The target is an S1 RNA binding family protein from Amycolatopsis thermoflava: MSQYQVSQAVWRDFLAQHADGGVIAATVTRVLPFGALVELPPGVPGLLSRPAWTAEAEAGERVEVRIASLDVENRRVSVVPA

The starting binder is an antibody Fv: VH: EVQLQQSGPELVKPGASVKMSCKASGYTLDAPIAHWVKQKPGQGLEWIGYIILGVDVTKYNEKFKGKATLTSDKSSSTAYMELSSLTSEDSAVYYCARGINLEYWGQGTLVTVSA VL: DIVMTQSPATLSVTPGDRVSLSCRASQSVGKDLHWYRQKSHESPRLLIKYANQLESGIPSRFSGSGSGSDFTLSINSVEPEDVGVYYCQNSVVNPATFGSGTKLEIK

The site joins a helical stretch (Trp11, Arg12, Leu15, Ala16, Gln17), the loop after it (Ala19 to Gly22), strand residues Arg66, Ile67, Ala68 and Leu70, and the helical Val72. Binder residues are labelled VH or VL and numbered sequentially along each chain, and residues without a chain label belong to the target. All structures and binding outcomes here come from computation, and none from experiment. Each candidate is built on and compared with the current lead, which at first is the starting Fv.

## Candidate 1: CDR-H1

VH Pro32Asn/Ile33Val changes a proline that rests against Leu70 and Val72 and an isoleucine that touches Ala19. The pair is predicted to be neutral and is not kept.

VH Asn32 still touches Val72 and hydrogen-bonds to the Leu70 backbone, while VH Val33 only grazes Leu70. Nearby, VH Leu29 reaches Asp71, VH Ile52 reaches Leu70 and VH Val57 reaches Ala16. These gains may simply offset the lost packing.

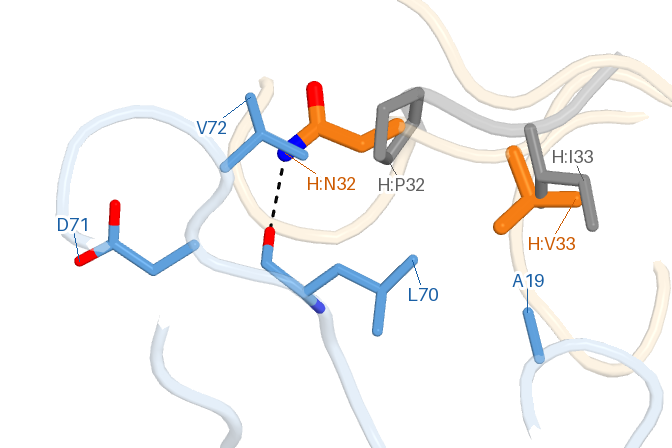
VH Pro32Asn/Ile33Val beside Ala19, Leu70, Asp71 and Val72, with old side chains gray, new ones orange and target residues blue. These views use one predicted model apiece and draw its polar contacts as dashes; the text follows the consensus of the predictions, so the two can differ.

## Candidate 2: CDR-H1 and CDR-H3

VH Leu29Pro/Glu103Asp alters residues with no consistent hold on the target. Predicted affinity is about the same, and the lead stands. Neither replacement engages the target, which probably explains the indifference.

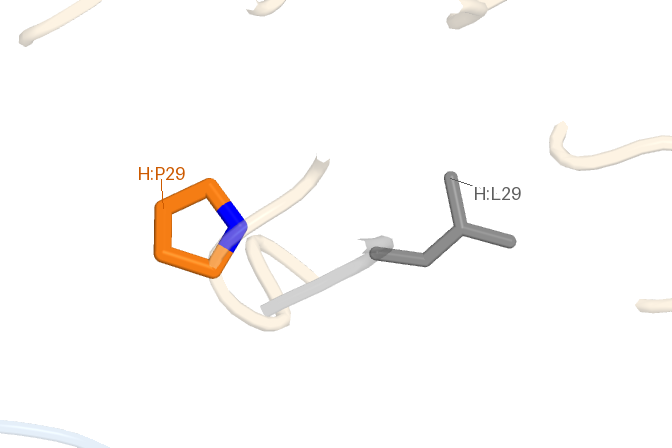
VH Leu29Pro, with no target residue close enough to draw.

## Candidate 3: CDR-L1 and CDR-L2

In VL Lys31Asp/Tyr50Leu, the original lysine brushes Arg66 and the tyrosine lies against it. This candidate is a far poorer predicted binder.

No reliable complex is modelled, so there are no new contacts to read. An acid near an arginine looks attractive on paper, but the charge reversal, the loss of the ring or both could be responsible.

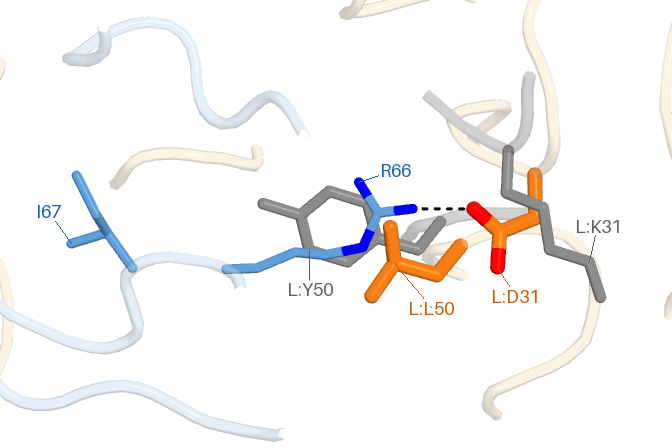
VL Lys31Asp/Tyr50Leu near Arg66 and Ile67.

## Candidate 4: CDR-H1 and CDR-L1

VH Pro32Val/VL Asp32Glu replaces the proline against Leu70 and Val72 and lengthens the acid that forms a salt bridge with Arg66. Predicted affinity is lower.

VH Val32 keeps the proline's partners. VL Glu32 keeps the bridge and also meets Gly22, hydrogen-bonding to its backbone. The contacts do not explain the decline, though both new residues are more flexible and may cost more to order.

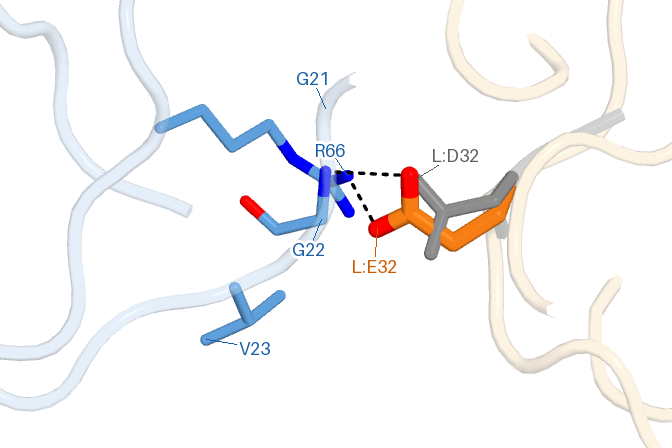
VL Asp32Glu with Gly21, Gly22, Val23 and Arg66.

## Candidate 5: CDR-H3

VH Ile100Val takes a methyl group from the side chain that contacts Ile67. The mutation is predicted to be deleterious.

VH Val100 touches Leu70 instead, and VH Ile52 loses Ala19. Isoleucine's extra length seems necessary to reach Ile67, and a different hydrophobic partner does not compensate.

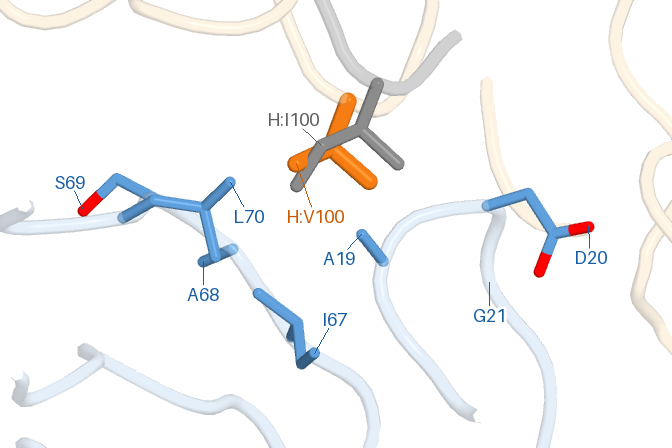
VH Ile100Val between the Ala19 to Gly21 loop and Ile67 to Leu70.

## Candidate 6: CDR-H2

VH Ile52Asp/Leu53Tyr changes an isoleucine set against Leu15 and Ala19 and a leucine that skims Val72. Predicted affinity is much lower, and the binder's placement becomes uncertain.

Burying a carboxylate against nonpolar side chains means stripping its water with nothing in return. That is a likely cause, although the bulkier VH Tyr53 may contribute.

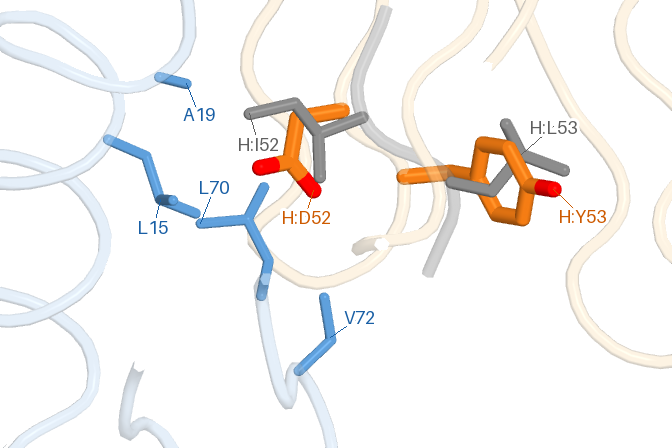
VH Ile52Asp/Leu53Tyr superposed on the lead's pose, near Leu15, Ala19, Leu70 and Val72.

## Candidate 7: CDR-H2

VH Val57Ala trims a residue that sits against Arg12 and Leu15. This is predicted to be strongly deleterious, and no dependable binding mode emerges.

As a lone mutation, it points directly to this position. Valine's methyl groups probably cover Leu15 and the aliphatic part of Arg12, where alanine would leave a gap.

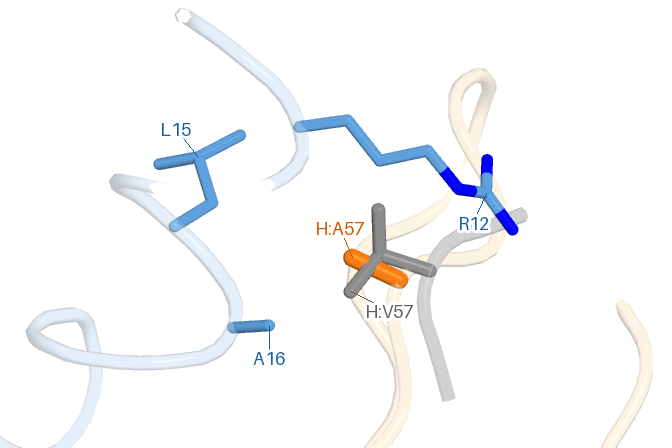
VH Val57Ala facing Arg12, Leu15 and Ala16.

## Candidate 8: CDR-H1 and CDR-L3

VH Ile33Val/VL Val92Gly shortens the isoleucine on Ala19 and removes a side chain that has no lasting target contact. The result is a better predicted binder and becomes the current lead.

VH Val33 touches Ala19 and Leu70 only lightly, and VL Gly92 stays clear of the target. However, VH Val57 gains Ala16 and VH Ile100 gains Asp20, so the smaller residues may let the loops settle closer. Neither mutation can take the credit alone, since VH Ile33Val also appeared in the neutral first candidate and VL Val92Gly is untested by itself.

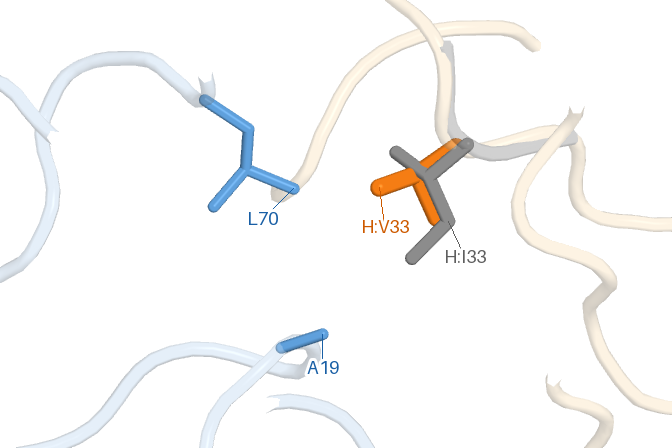
VH Ile33Val beside Ala19 and Leu70.

## Candidate 9: CDR-H2

VH Tyr50Leu replaces a ring that, in the current lead, spans Ala19 and Asp20. Predicted affinity is lower.

VH Leu50 retains only Asp20. VH Lys59 adds packing against that residue, but VH Ile100 loses its contact there. A flat ring appears to cover this loop better than a branched chain does.

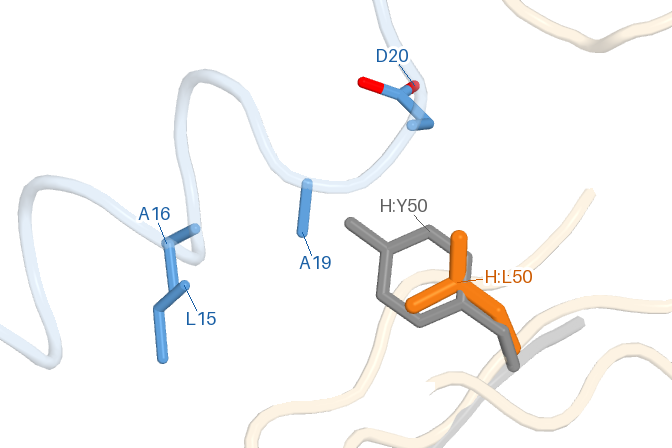
VH Tyr50Leu with Leu15, Ala16, Ala19 and Asp20.

## Candidate 10: CDR-H2 and CDR-L2

VH Val55Gln/VL Tyr50Glu changes a valine whose backbone hydrogen-bonds to Arg12, along with the tyrosine against Arg66. The pair is predicted to be severely deleterious, and the modelled docking cannot be trusted.

Glutamine could in principle keep a backbone bond, and glutamate could pair with Arg66. Both, however, put polar groups where there was nonpolar surface, which may be the cost. Their effects cannot be separated.

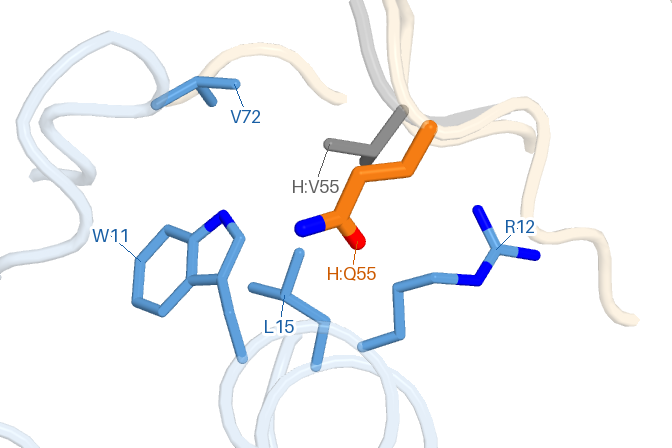
VH Val55Gln superposed on the lead's pose, near Trp11, Arg12, Leu15 and Val72.

## Candidate 11: CDR-H2 and CDR-L1

VH Tyr50Ser/VL Asp32Gly removes the ring over Ala19 and Asp20 and the acid paired with Arg66. This is a much poorer predicted binder.

VH Ser50 has no stable contact, VL Gly32 scarcely reaches Arg66, and VH Ile100 loses Asp20. A hydrogen bond gained between VH Lys59 and the Ala16 backbone is presumably too little to replace both the packing and the salt bridge.

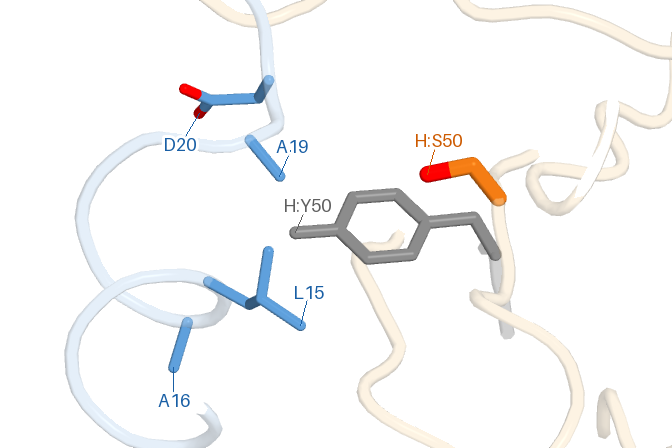
VH Tyr50Ser with Leu15, Ala16, Ala19 and Asp20.

## Candidate 12: CDR-H2 and CDR-L1

VH Lys59Tyr/VL Asp32Thr replaces the residues that form salt bridges with Asp20 and Arg66, respectively. Predicted affinity is far lower.

The binder shifts, with VH Tyr59 lying against Ala19 and Asp20 and VL Thr32 against Arg66. VH Tyr50 and VL Asn94 hydrogen-bond to the backbone of Ala19 and Asp20, respectively, and VH Ile100 exchanges Asp20 for Leu70. VH Ile52 loses Ala19, and VL Tyr50 loses Arg66. The charge pairs likely help position the Fv, though their individual shares are unknown.

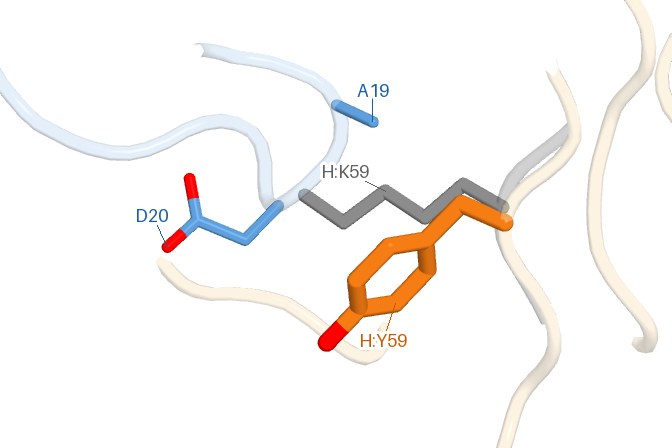
VH Lys59Tyr near Ala19 and Asp20, with the earlier binder superposed on the new pose.

## Candidate 13: CDR-H2

VH Ile52Trp enlarges the side chain that meets Leu15 and Ala19. The candidate is a far poorer predicted binder, with no convincing placement on the target.

Tryptophan is hydrophobic too, so shape is the likelier problem. Its indole probably cannot fit into the space beside Leu15.

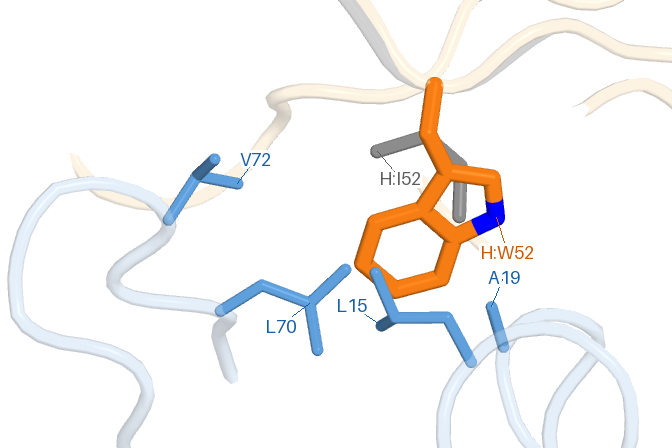
VH Ile52Trp superposed on the lead's pose, among Leu15, Ala19, Leu70 and Val72.

## Candidate 14: CDR-H2

VH Tyr50Phe removes the hydroxyl from the ring on Ala19 and Asp20. The mutation is predicted to be beneficial and joins the current lead.

VH Phe50 keeps the same partners, so the contacts alone do not explain the gain. The hydroxyl may have been costly to bury. Together with the leucine and serine candidates, this suggests that the ring is the useful part.

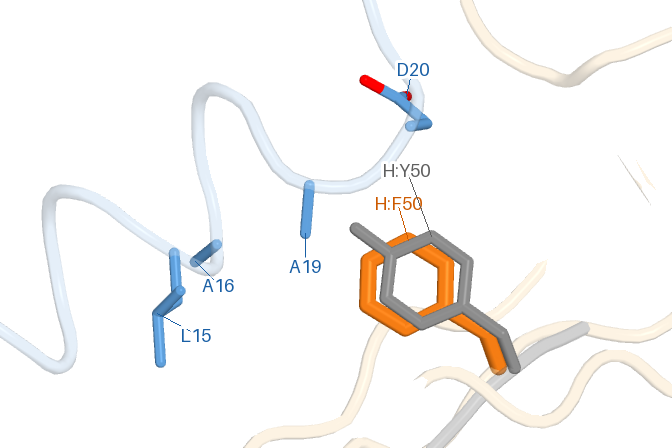
VH Tyr50Phe with Leu15, Ala16, Ala19 and Asp20.

## Candidate 15: CDR-H1 and CDR-L2

VH Pro32Leu/VL Tyr50Trp enlarges both the residue against Leu70 and Val72 and the ring against Arg66. Predicted affinity is lower.

VL Trp50 keeps Arg66 and extends to Val80, but VH Leu32 holds only Val72, and VH Val55 loses a contact with Val72. Poorer packing in this patch may outweigh the added reach, though the tryptophan could itself be unfavorable.

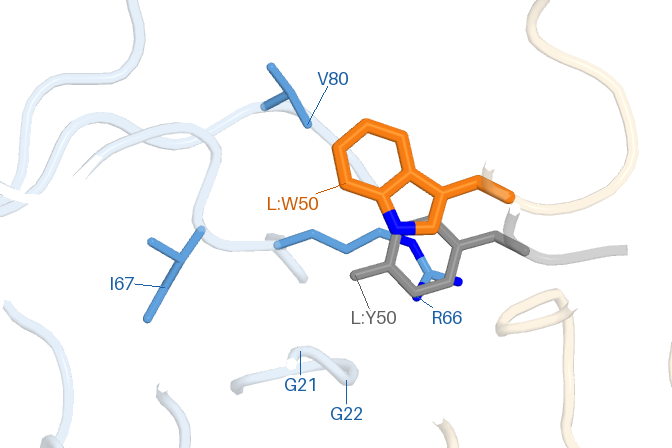
VL Tyr50Trp near Gly21, Gly22, Arg66, Ile67 and Val80.

## Candidate 16: CDR-H2 and CDR-L2

VH Ile52Val/VL Tyr50Ile shortens the side chain on Leu15 and Ala19 and swaps the ring on Arg66 for an aliphatic group. This is a better predicted binder, and both mutations are carried forward.

VH Val52 keeps Leu15 but gives up Ala19, while VL Ile50 still lies against Arg66. No added contact accounts for the gain, and either mutation might ease crowding. A ring is evidently dispensable at VL 50, so its loss alone may not explain candidates 3 and 10.

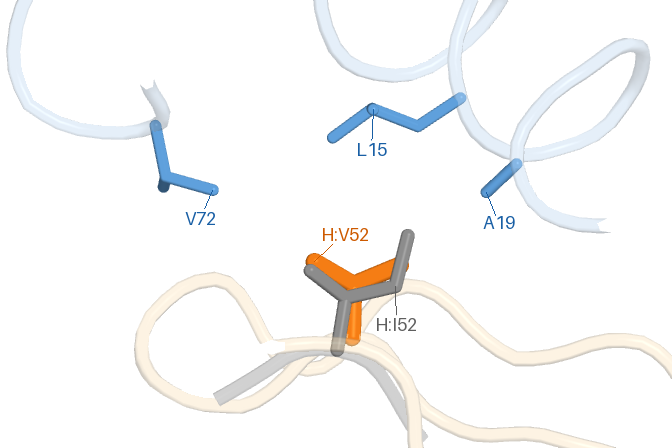
VH Ile52Val beside Leu15, Ala19 and Val72.

## What the target wants

The best design overall is candidate 16, carrying VH Ile33Val/Tyr50Phe/Ile52Val and VL Tyr50Ile/Val92Gly: VH: EVQLQQSGPELVKPGASVKMSCKASGYTLDAPVAHWVKQKPGQGLEWIGFIVLGVDVTKYNEKFKGKATLTSDKSSSTAYMELSSLTSEDSAVYYCARGINLEYWGQGTLVTVSA VL: DIVMTQSPATLSVTPGDRVSLSCRASQSVGKDLHWYRQKSHESPRLLIKIANQLESGIPSRFSGSGSGSDFTLSINSVEPEDVGVYYCQNSGVNPATFGSGTKLEIK

Its predicted affinity is far higher than that of the starting Fv, and its interface is modelled with confidence.

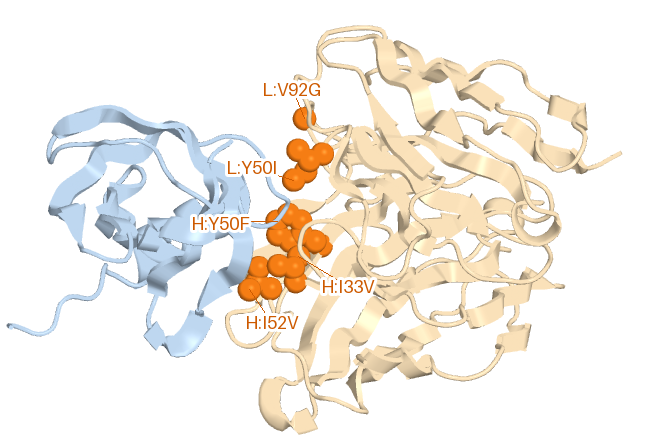
The final complex, with the target pale blue, the binder pale orange and side chains that differ from the start as orange spheres.

The predictions favor closely fitted nonpolar side chains between two salt bridges. On the helix, CDR-H2 supplies VH Val52 against Leu15, VH Val57 against Arg12, Leu15 and Ala16, and a backbone hydrogen bond from VH Val55 to Arg12. The Ala19 and Asp20 loop prefers phenylalanine at VH 50, with VH Val33 alongside. VH Ile100 spans Asp20 and Ile67, and compact VH Pro32 suits Leu70 and Val72, although asparagine is tolerated in one pairing.

Among the charges, the predictions favor keeping VH Lys59 for Asp20 and VL Asp32 for Arg66. VL Ile50 offers that arginine a nonpolar surface, and glycine serves at VL 92, though both were tested only alongside another mutation.

The clearest things to avoid are bulk at VH 52, shortening VH Val57 or VH Ile100, and losing the ring at VH 50. Paired mutations also caution against acids at VH 52 or VL 50 and against giving up the salt bridges.